Mutating a nanobody against a Plesiocystis pacifica STAS/SEC14 domain-containing protein

Target: MEHRVDLEEGGILHIRVRGTLSPEDVTQIAARMREAFSGGDQRLVLMDQREAEPRFSREARKAIQREAPELVWDRGGLYGLTHFNRMISRVIVGLVGRSKETRFFDTEDEARAWLRAGMAPRDPP

Starting nanobody, numbered sequentially: QVQLQESGGGLVQPGGSLTLSCAASGYNIKDYIMGWFRQAPGKENEGVAAIAWIGDLTTYADSVKGRFTISRDNAKDTVYLRMNSLKPEDTAIYYCASQGVSFFADDDDVYWGQGTQVTVSS

Predicted starting complex, target first:
């Protein structure tokens, strides 16, 4: 999988998307999110979308609907999308029920700042 | 053959209203993300509004929230953009587009209409 899913020190799940997501990619990302967040009380996602193409086959859209219960976070910061791709991604985020928890930014620094503002000051490492 | 045809553009005074229509042929829109995009002179194409293939889930550019409403009529395979409180900065060619998966197409490309001009001027 050309996509990367890494849980950082400090509790941010860093997801980097390259190109399009296959149905198998959606399933794997959902599984990695479930594993990363199984014990935590804050679910923070940073999504690097600079190389993403949010075009979705019919099968990929079905996979997103099927996996929606596993695609959960308390804050999701997405960055790097063009204005065109941002509109498409907003629809997908809404489909999985996460519109309120998700914001779109131009830069990684802006996204990280917003995620950190949501962290409880007593969150353990 | 998938085709998208926009209509309803024109010249309007600031504060006025227009409704754009996008008629699809060659497929049913109920299974597609549909969107409105615009290109002002000398600017890049930008997203204005989009509507999911399921339910009434919509999203809007911040610059048009509260003024524009996207809707669809699946029985007519038509998507609408109701534009209220128009401003000179809304002047652009408006394009309808669909998310690139079709029951009848060989690829997942985004399909575009030919555009309709909206001009907001005193």
């Amino acid at each position: 999988m050309e996509h990367r899913v890494d849980l950082e020190e400090g509790g941010i799940l860093h997801i980097r998307v390259r190109g399009t997501l296959s149905p198998e990619d959606v399933t794997q990302i959902a599984a990695r999110m479930r594993e990363a967040f199984s014990g935590g009380d804050q679910r923070l996602v940073l999504m690097d979308q600079r190389e993403a193409e949010p075009r979705f086959s019919r099968e990929a859209r079905k996979a997103i609907q099927r996996e929606a219960p596993e695609l959960v976070w308390d804050r999701g910061g997405l960055y790097g999308l063009t204005h065109f791709n941002r509109m498409i991604s907003r629809v997908i985020v809404g489909l999985v029920g996460r519109s309120k928890e998700t914001r779109f930014f131009d830069t990684e620094d802006e996204a990280r700042a917003w995620l950190r503002a949501g962290m409880a000051p007593r969150d353990p490492p | 053959q998938v085709q998208l045809q926009e209509s309803g553009g024109g010249l309007v005074q600031p504060g006025g209203s227009l409704t754009l229509s996008c008629a699809a042929s060659g497929y049913n829109i109920k299974d597609y993300i549909m969107g409105w995009f615009r290109q002002a002179p000398g600017k890049e194409n930008e997203g204005v509004a989009a509507i999911a293939w399921i339910g009434d889930l919509t999203t809007y550019a911040d610059s048009v929230k509260g003024r524009f409403t996207i809707s669809r009529d699946n029985a007519k395979d038509t998507v609408y953009l109701r534009m209220n409180s128009l401003k000179p900065e809304d002047t652009a060619i408006y394009y309808c587009a669909s998310q690139g998966v079709s029951f009848f197409a060989d690829d997942d490309d985004v399909y575009w209409g030919q555009g309709t001009q909206v001009t907001v001027s005193s």

All structures and effects described here are computed, with each predicted complex judged at its interface; none is measured.

What do Q99I and D109G do together in the nanobody's CDR3? The starting design has no reliable pose, so neither Gln99 nor Asp109 has known contacts. Computed binding is essentially unchanged, and the start remains the working design. Ile99 lies against the target's Phe84 and Ile88, a reasonable hydrophobic match, while Gly109 only grazes target Arg55.

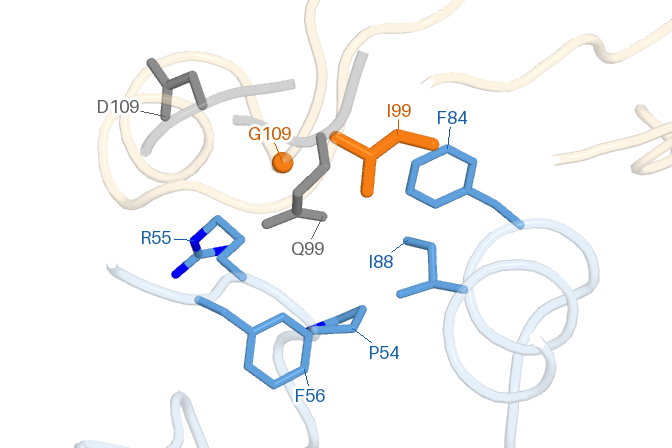
The Q99I, D109G mutant near target Arg55, Phe84 and Ile88, with old side chains gray, new ones orange and target residues blue. Only one of the repeated predictions is pictured each time, with dashes for its possible hydrogen bonds; the discussion ignores those that don't recur across predictions.

What about F103G, which strips a ring from CDR3? Phe103 has no established partner. Predicted binding holds about level, and the mutation is left behind. Gly103 makes no consistent contact, and the ring was probably contributing little.

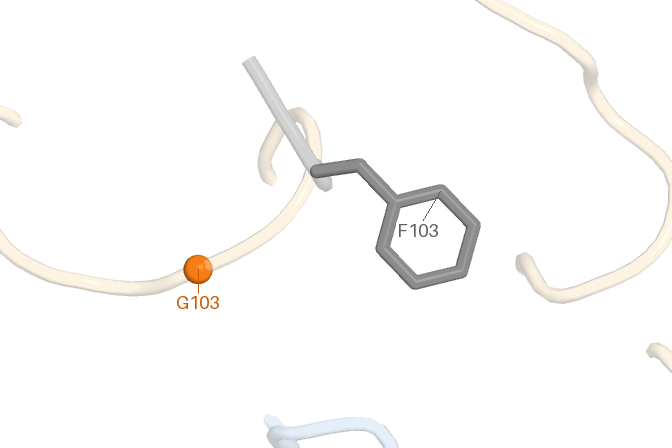
F103G, with the old binder overlaid on the new pose and no target residue close enough to draw.

How does Q99I fare alongside A52L in CDR2? Neither Gln99 nor Ala52 can be placed on the target. The pair is predicted to diminish binding. The mutant also lacks a reliable pose, so contacts cannot explain the drop.

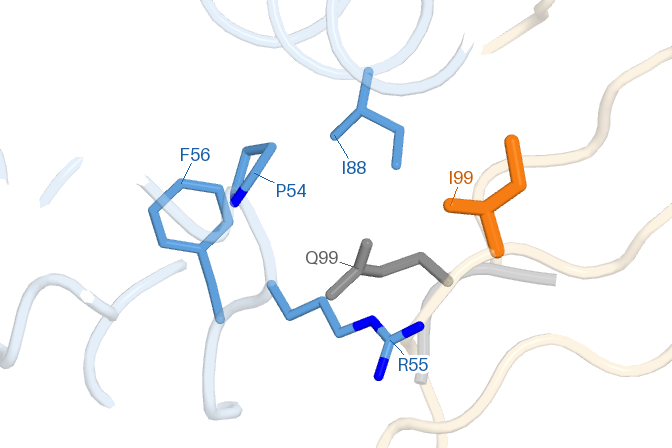
Q99I near target Pro54, Arg55, Phe56 and Ile88.

What happens when CDR2 takes A50Y and L57I? The contacts of Ala50 and Leu57 are unknown. Computed binding goes down. With no dependable pose, the added ring cannot be judged apart from the altered branching.

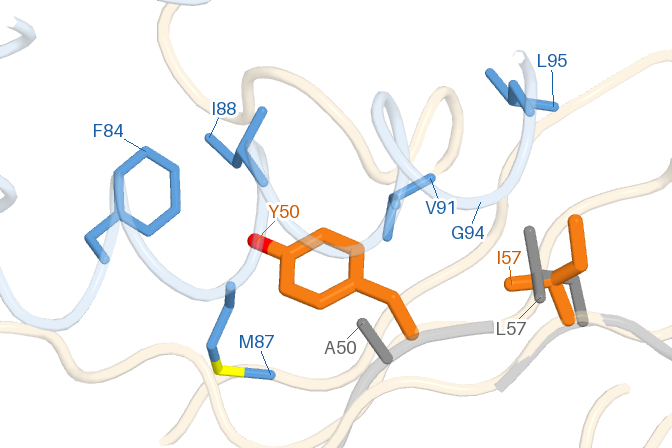
A50Y and L57I near target Phe84, Met87, Ile88, Val91, Gly94 and Leu95.

And I33Y, alone in CDR1? Ile33 likewise has no defined partner. This mutation is predicted to diminish binding. Tyrosine may be too bulky here, though the pose is too uncertain to show it.

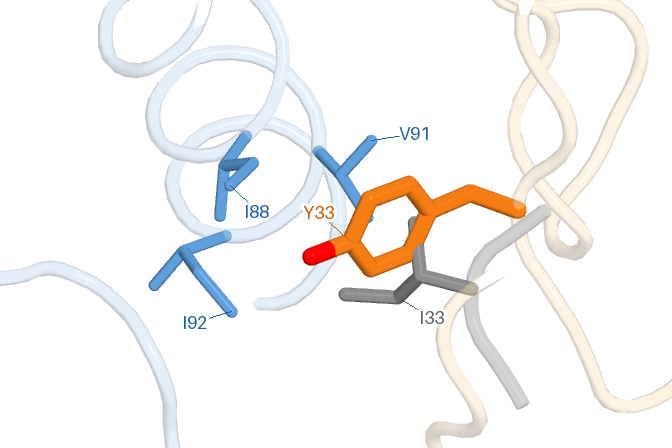
I33Y near target Ile88, Val91 and Ile92.

What comes of smaller side chains, with I33V and L57G? Ile33 and Leu57 are both hydrophobic, with no assignable contacts. Computed binding goes down, leaving the start as the working design. Lost nonpolar surface could be responsible, but no trustworthy pose emerges.

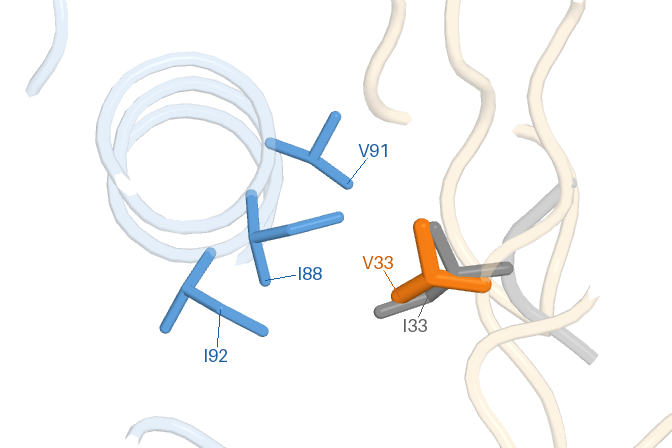
I33V near target Ile88, Val91 and Ile92.

How does the nanobody respond to L57Y in CDR2 with F103P in CDR3? Neither Leu57 nor Phe103 has a settled place on the target. The pair is predicted to boost binding and becomes the working design. Tyr57 rests on target Gly94 and Leu95, and Pro103 on target Lys62 and Gln65. A flat ring plausibly suits the helix surface that glycine leaves open, while proline may stiffen CDR3, but their effects are not separated here.

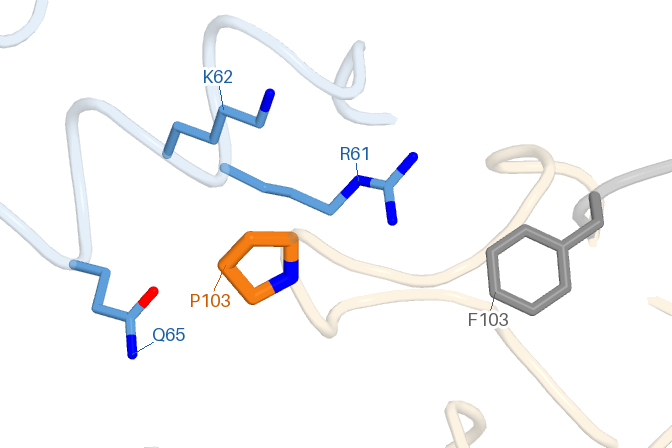
F103P near target Arg61, Lys62 and Gln65, with the old binder overlaid on the new pose.

What does a negative charge do in CDR3, through F104E? Phe104 has no lasting contact with the target. Computed binding goes up, and the mutation joins the working design. Glu104 only brushes target Arg58. The nanobody's Asp108 now meets target Arg55, while its Gly100 loses a backbone hydrogen bond to target Arg61. An acid probably suits this positively charged patch better than an idle aromatic ring.

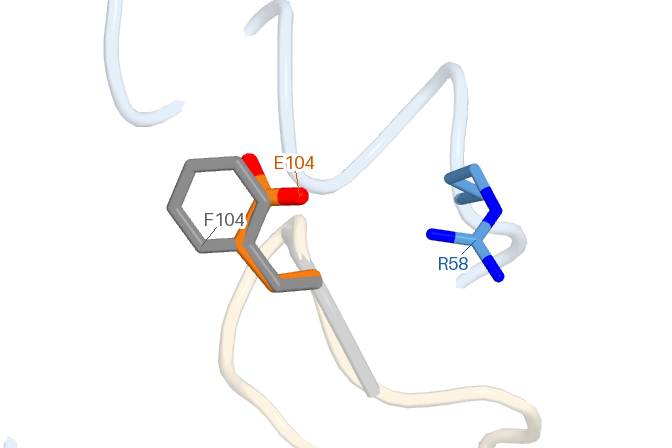
F104E near target Arg58.

What follows from Y57M with Q99Y? Tyr57 covers target Gly94 and Leu95, while Gln99 touches target Phe84 and hydrogen-bonds to the backbone of target Pro54. Computed binding goes down sharply. Tyr99 keeps those partners and adds target Arg55, Phe56 and Ile88, but Met57 retains only Gly94. The nanobody's Ile33 and Ile54 also lose target Ile92 and Leu95, respectively. A looser fit along that helix may outweigh the new contacts, and either mutation could cause it.

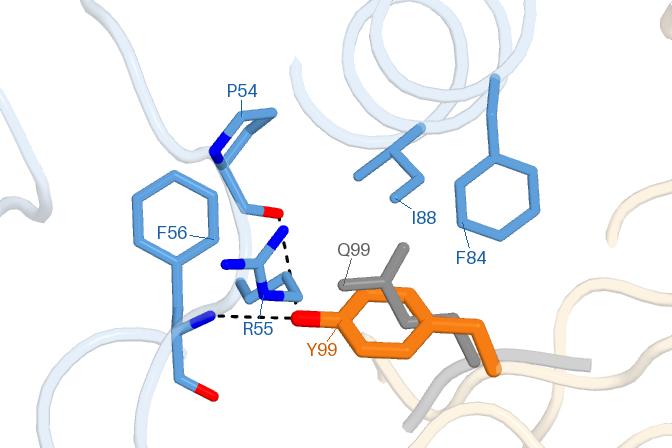
Q99Y near target Pro54, Arg55, Phe56, Phe84 and Ile88.

What is the effect of A52I in CDR2? Ala52 sits against target Leu95. The mutation is predicted to diminish binding greatly. The pose is no longer reliable, suggesting too little room for a larger side chain, which would also fit the earlier mutant carrying A52L.

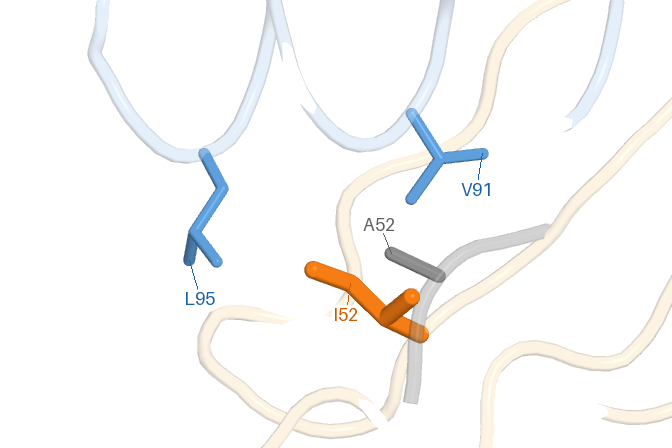
A52I near target Val91 and Leu95.

Do I51V in CDR2 and D106T in CDR3 matter? Ile51 only skims target Val91, as Asp106 does target Arg58. Computed binding stays about the same, and neither is kept. The replacements make equally faint contacts, so both positions seem peripheral. The nanobody's Pro103 loses target Lys62 and its Ala105 loses a backbone hydrogen bond to target Arg58, at little apparent cost.

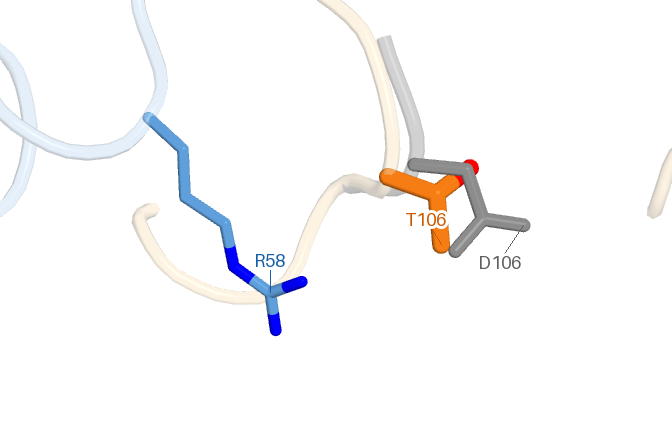
D106T near target Arg58.

Where do Y57L and G100L lead? Tyr57 lies over target Gly94 and Leu95, and Gly100 in CDR3 just reaches target Arg61. Together they are predicted to diminish binding severely. Leu57 keeps both partners, but Leu100 finds no stable one. Although the nanobody's Val101 gains target Arg61, its Ile33 loses target Ile92 and its Thr59 loses a hydrogen bond to target Arg90. Either mutation might be unseating the nanobody.

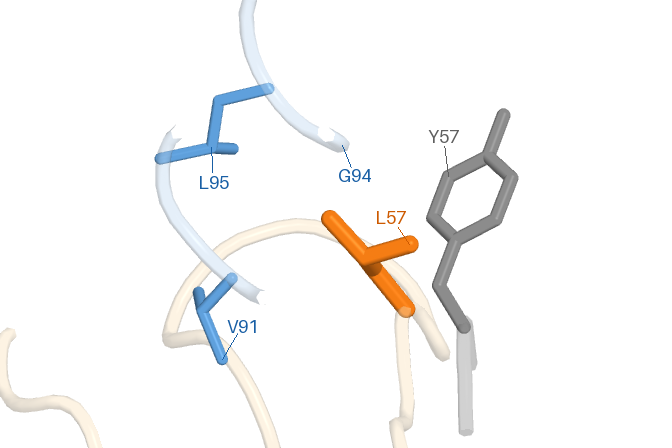
Y57L near target Val91, Gly94 and Leu95.

What does Y57L do alone? The tyrosine again starts on target Gly94 and Leu95. Computed binding goes down steeply. The pose shifts, and Leu57 touches only Leu95. The nanobody's Ile33 leaves target Ile92, and its Thr59 and Tyr60 lose hydrogen bonds to target Arg90. Tyrosine thus appears to seat CDR2 in a way leucine cannot, and its removal could account for much of the loss in the paired Y57M and Y57L mutants.

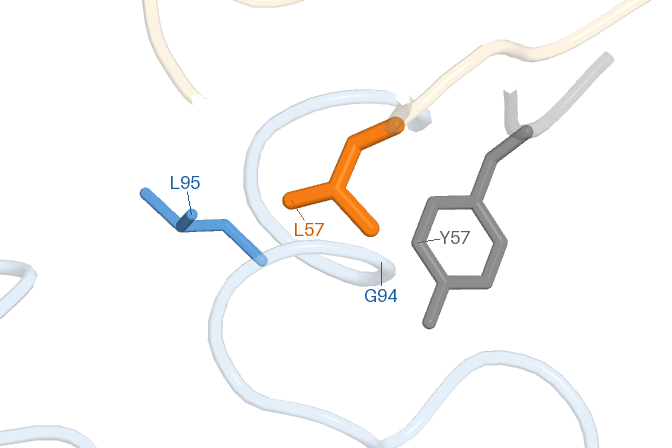
Y57L near target Gly94 and Leu95.

How about P103F with E104D? Pro103 contacts target Arg61, Lys62 and Gln65, and its backbone hydrogen-bonds to target Arg58, which Glu104 lightly touches. The pair is predicted to diminish binding. Neither new residue holds a contact. The nanobody's framework Glu44 and Asn45 pick up target His83, but its contacts with target Ile92 and hydrogen bonds to target Arg90 go. Since the charge is preserved, loop shape or the acid's shorter reach may be the cause.

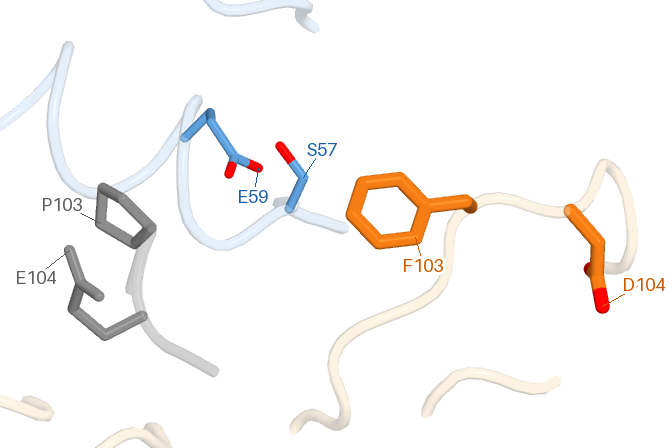
P103F and E104D near target Ser57 and Glu59, with the old binder overlaid on the new pose.

What does Q99I bring when paired with A105V? Gln99 touches target Phe84 and hydrogen-bonds to the backbone of target Pro54, while Ala105's backbone bonds to target Arg58 and Arg61. Computed binding goes up, and both mutations enter the working design. Ile99 nestles against target Arg61, Phe84 and Ile88, and Val105's backbone bonds to target Lys62. The nanobody's Trp53 and Val101 gain target Gln65, and its Gly100 regains the bond to target Arg61. Its Ile33 loses target Ile92 and its Ser102 loses a bond to Arg61, but its Lys65 moves away from the like-charged target Arg90. Better hydrophobic packing may explain the gain, though neither mutation is tested alone.

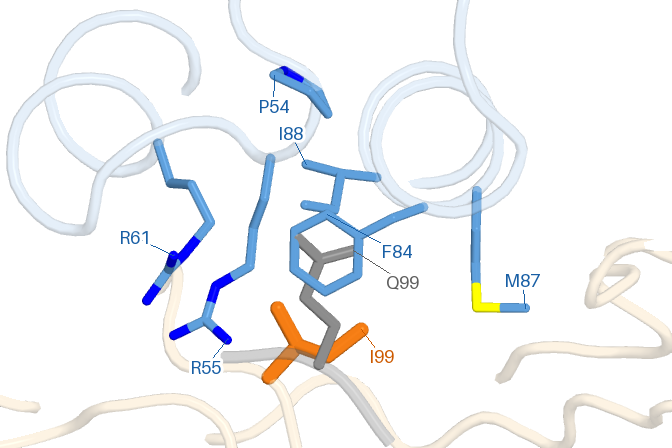
Q99I near target Pro54, Arg55, Arg61, Phe84, Met87 and Ile88.

What does G100P do to CDR3? Gly100 hydrogen-bonds to target Arg61 through its backbone. Computed binding goes down by a wide margin, and the mutation is dropped. Pro100 keeps the bond, while the nanobody's Asp108 gains a salt bridge to target Arg58 but nears the like-charged target Glu59. These contacts do not readily explain so large a loss; the loop may need glycine's backbone freedom.

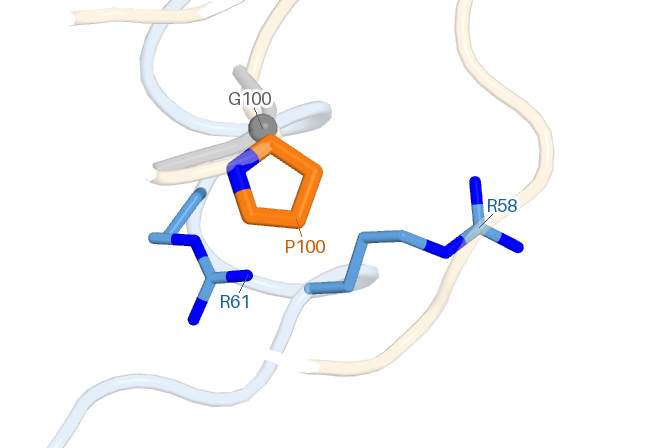
G100P near target Arg58 and Arg61.

Which design comes out best? It carries L57Y, Q99I, F103P, F104E and A105V. Its predicted binding is far above the start's, with moderate confidence in the modelled interface.

Final nanobody: QVQLQESGGGLVQPGGSLTLSCAASGYNIKDYIMGWFRQAPGKENEGVAAIAWIGDYTTYADSVKGRFTISRDNAKDTVYLRMNSLKPEDTAIYYCASIGVSPEVDDDDVYWGQGTQVTVSS

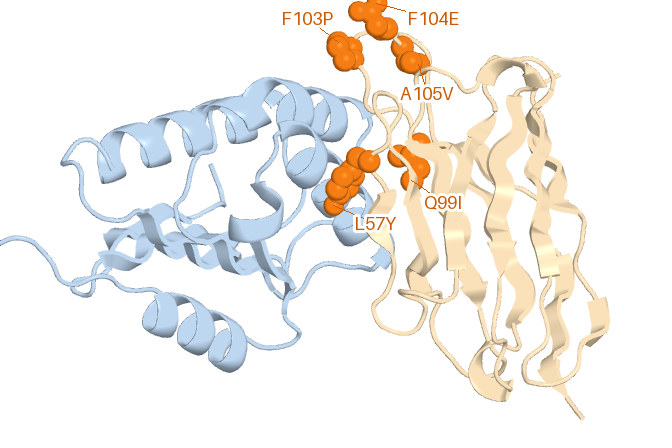
The whole final complex, with the target pale blue, the nanobody pale orange and the changed side chains as orange spheres.

What does this target want from a binder? The predictions favor nonpolar coverage of the helical surface from target Phe84 to Leu95. At one end, the nanobody's Tyr57 lies on target Val91 and Gly94 and hydrogen-bonds to target Ser99, while its small Ala52 joins Trp53 and Ile54 around target Leu95. At the other, its Ile99, Val110 and framework Phe37 and Trp112 gather on target Phe84. Between them, its Ala50 meets target Met87 and its Ile33 meets target Val91.

Along the target's basic stretch, the predictions favor backbone hydrogen bonds from the nanobody's Gly100 and Val105 to target Arg61 and Lys62. They also favor keeping Pro103 and Glu104, which may act through loop shape and charge, as neither is among the final design's main contacts. They disfavor replacing the nanobody's Tyr57 with an aliphatic side chain, enlarging its Ala52 or putting proline at its position 100.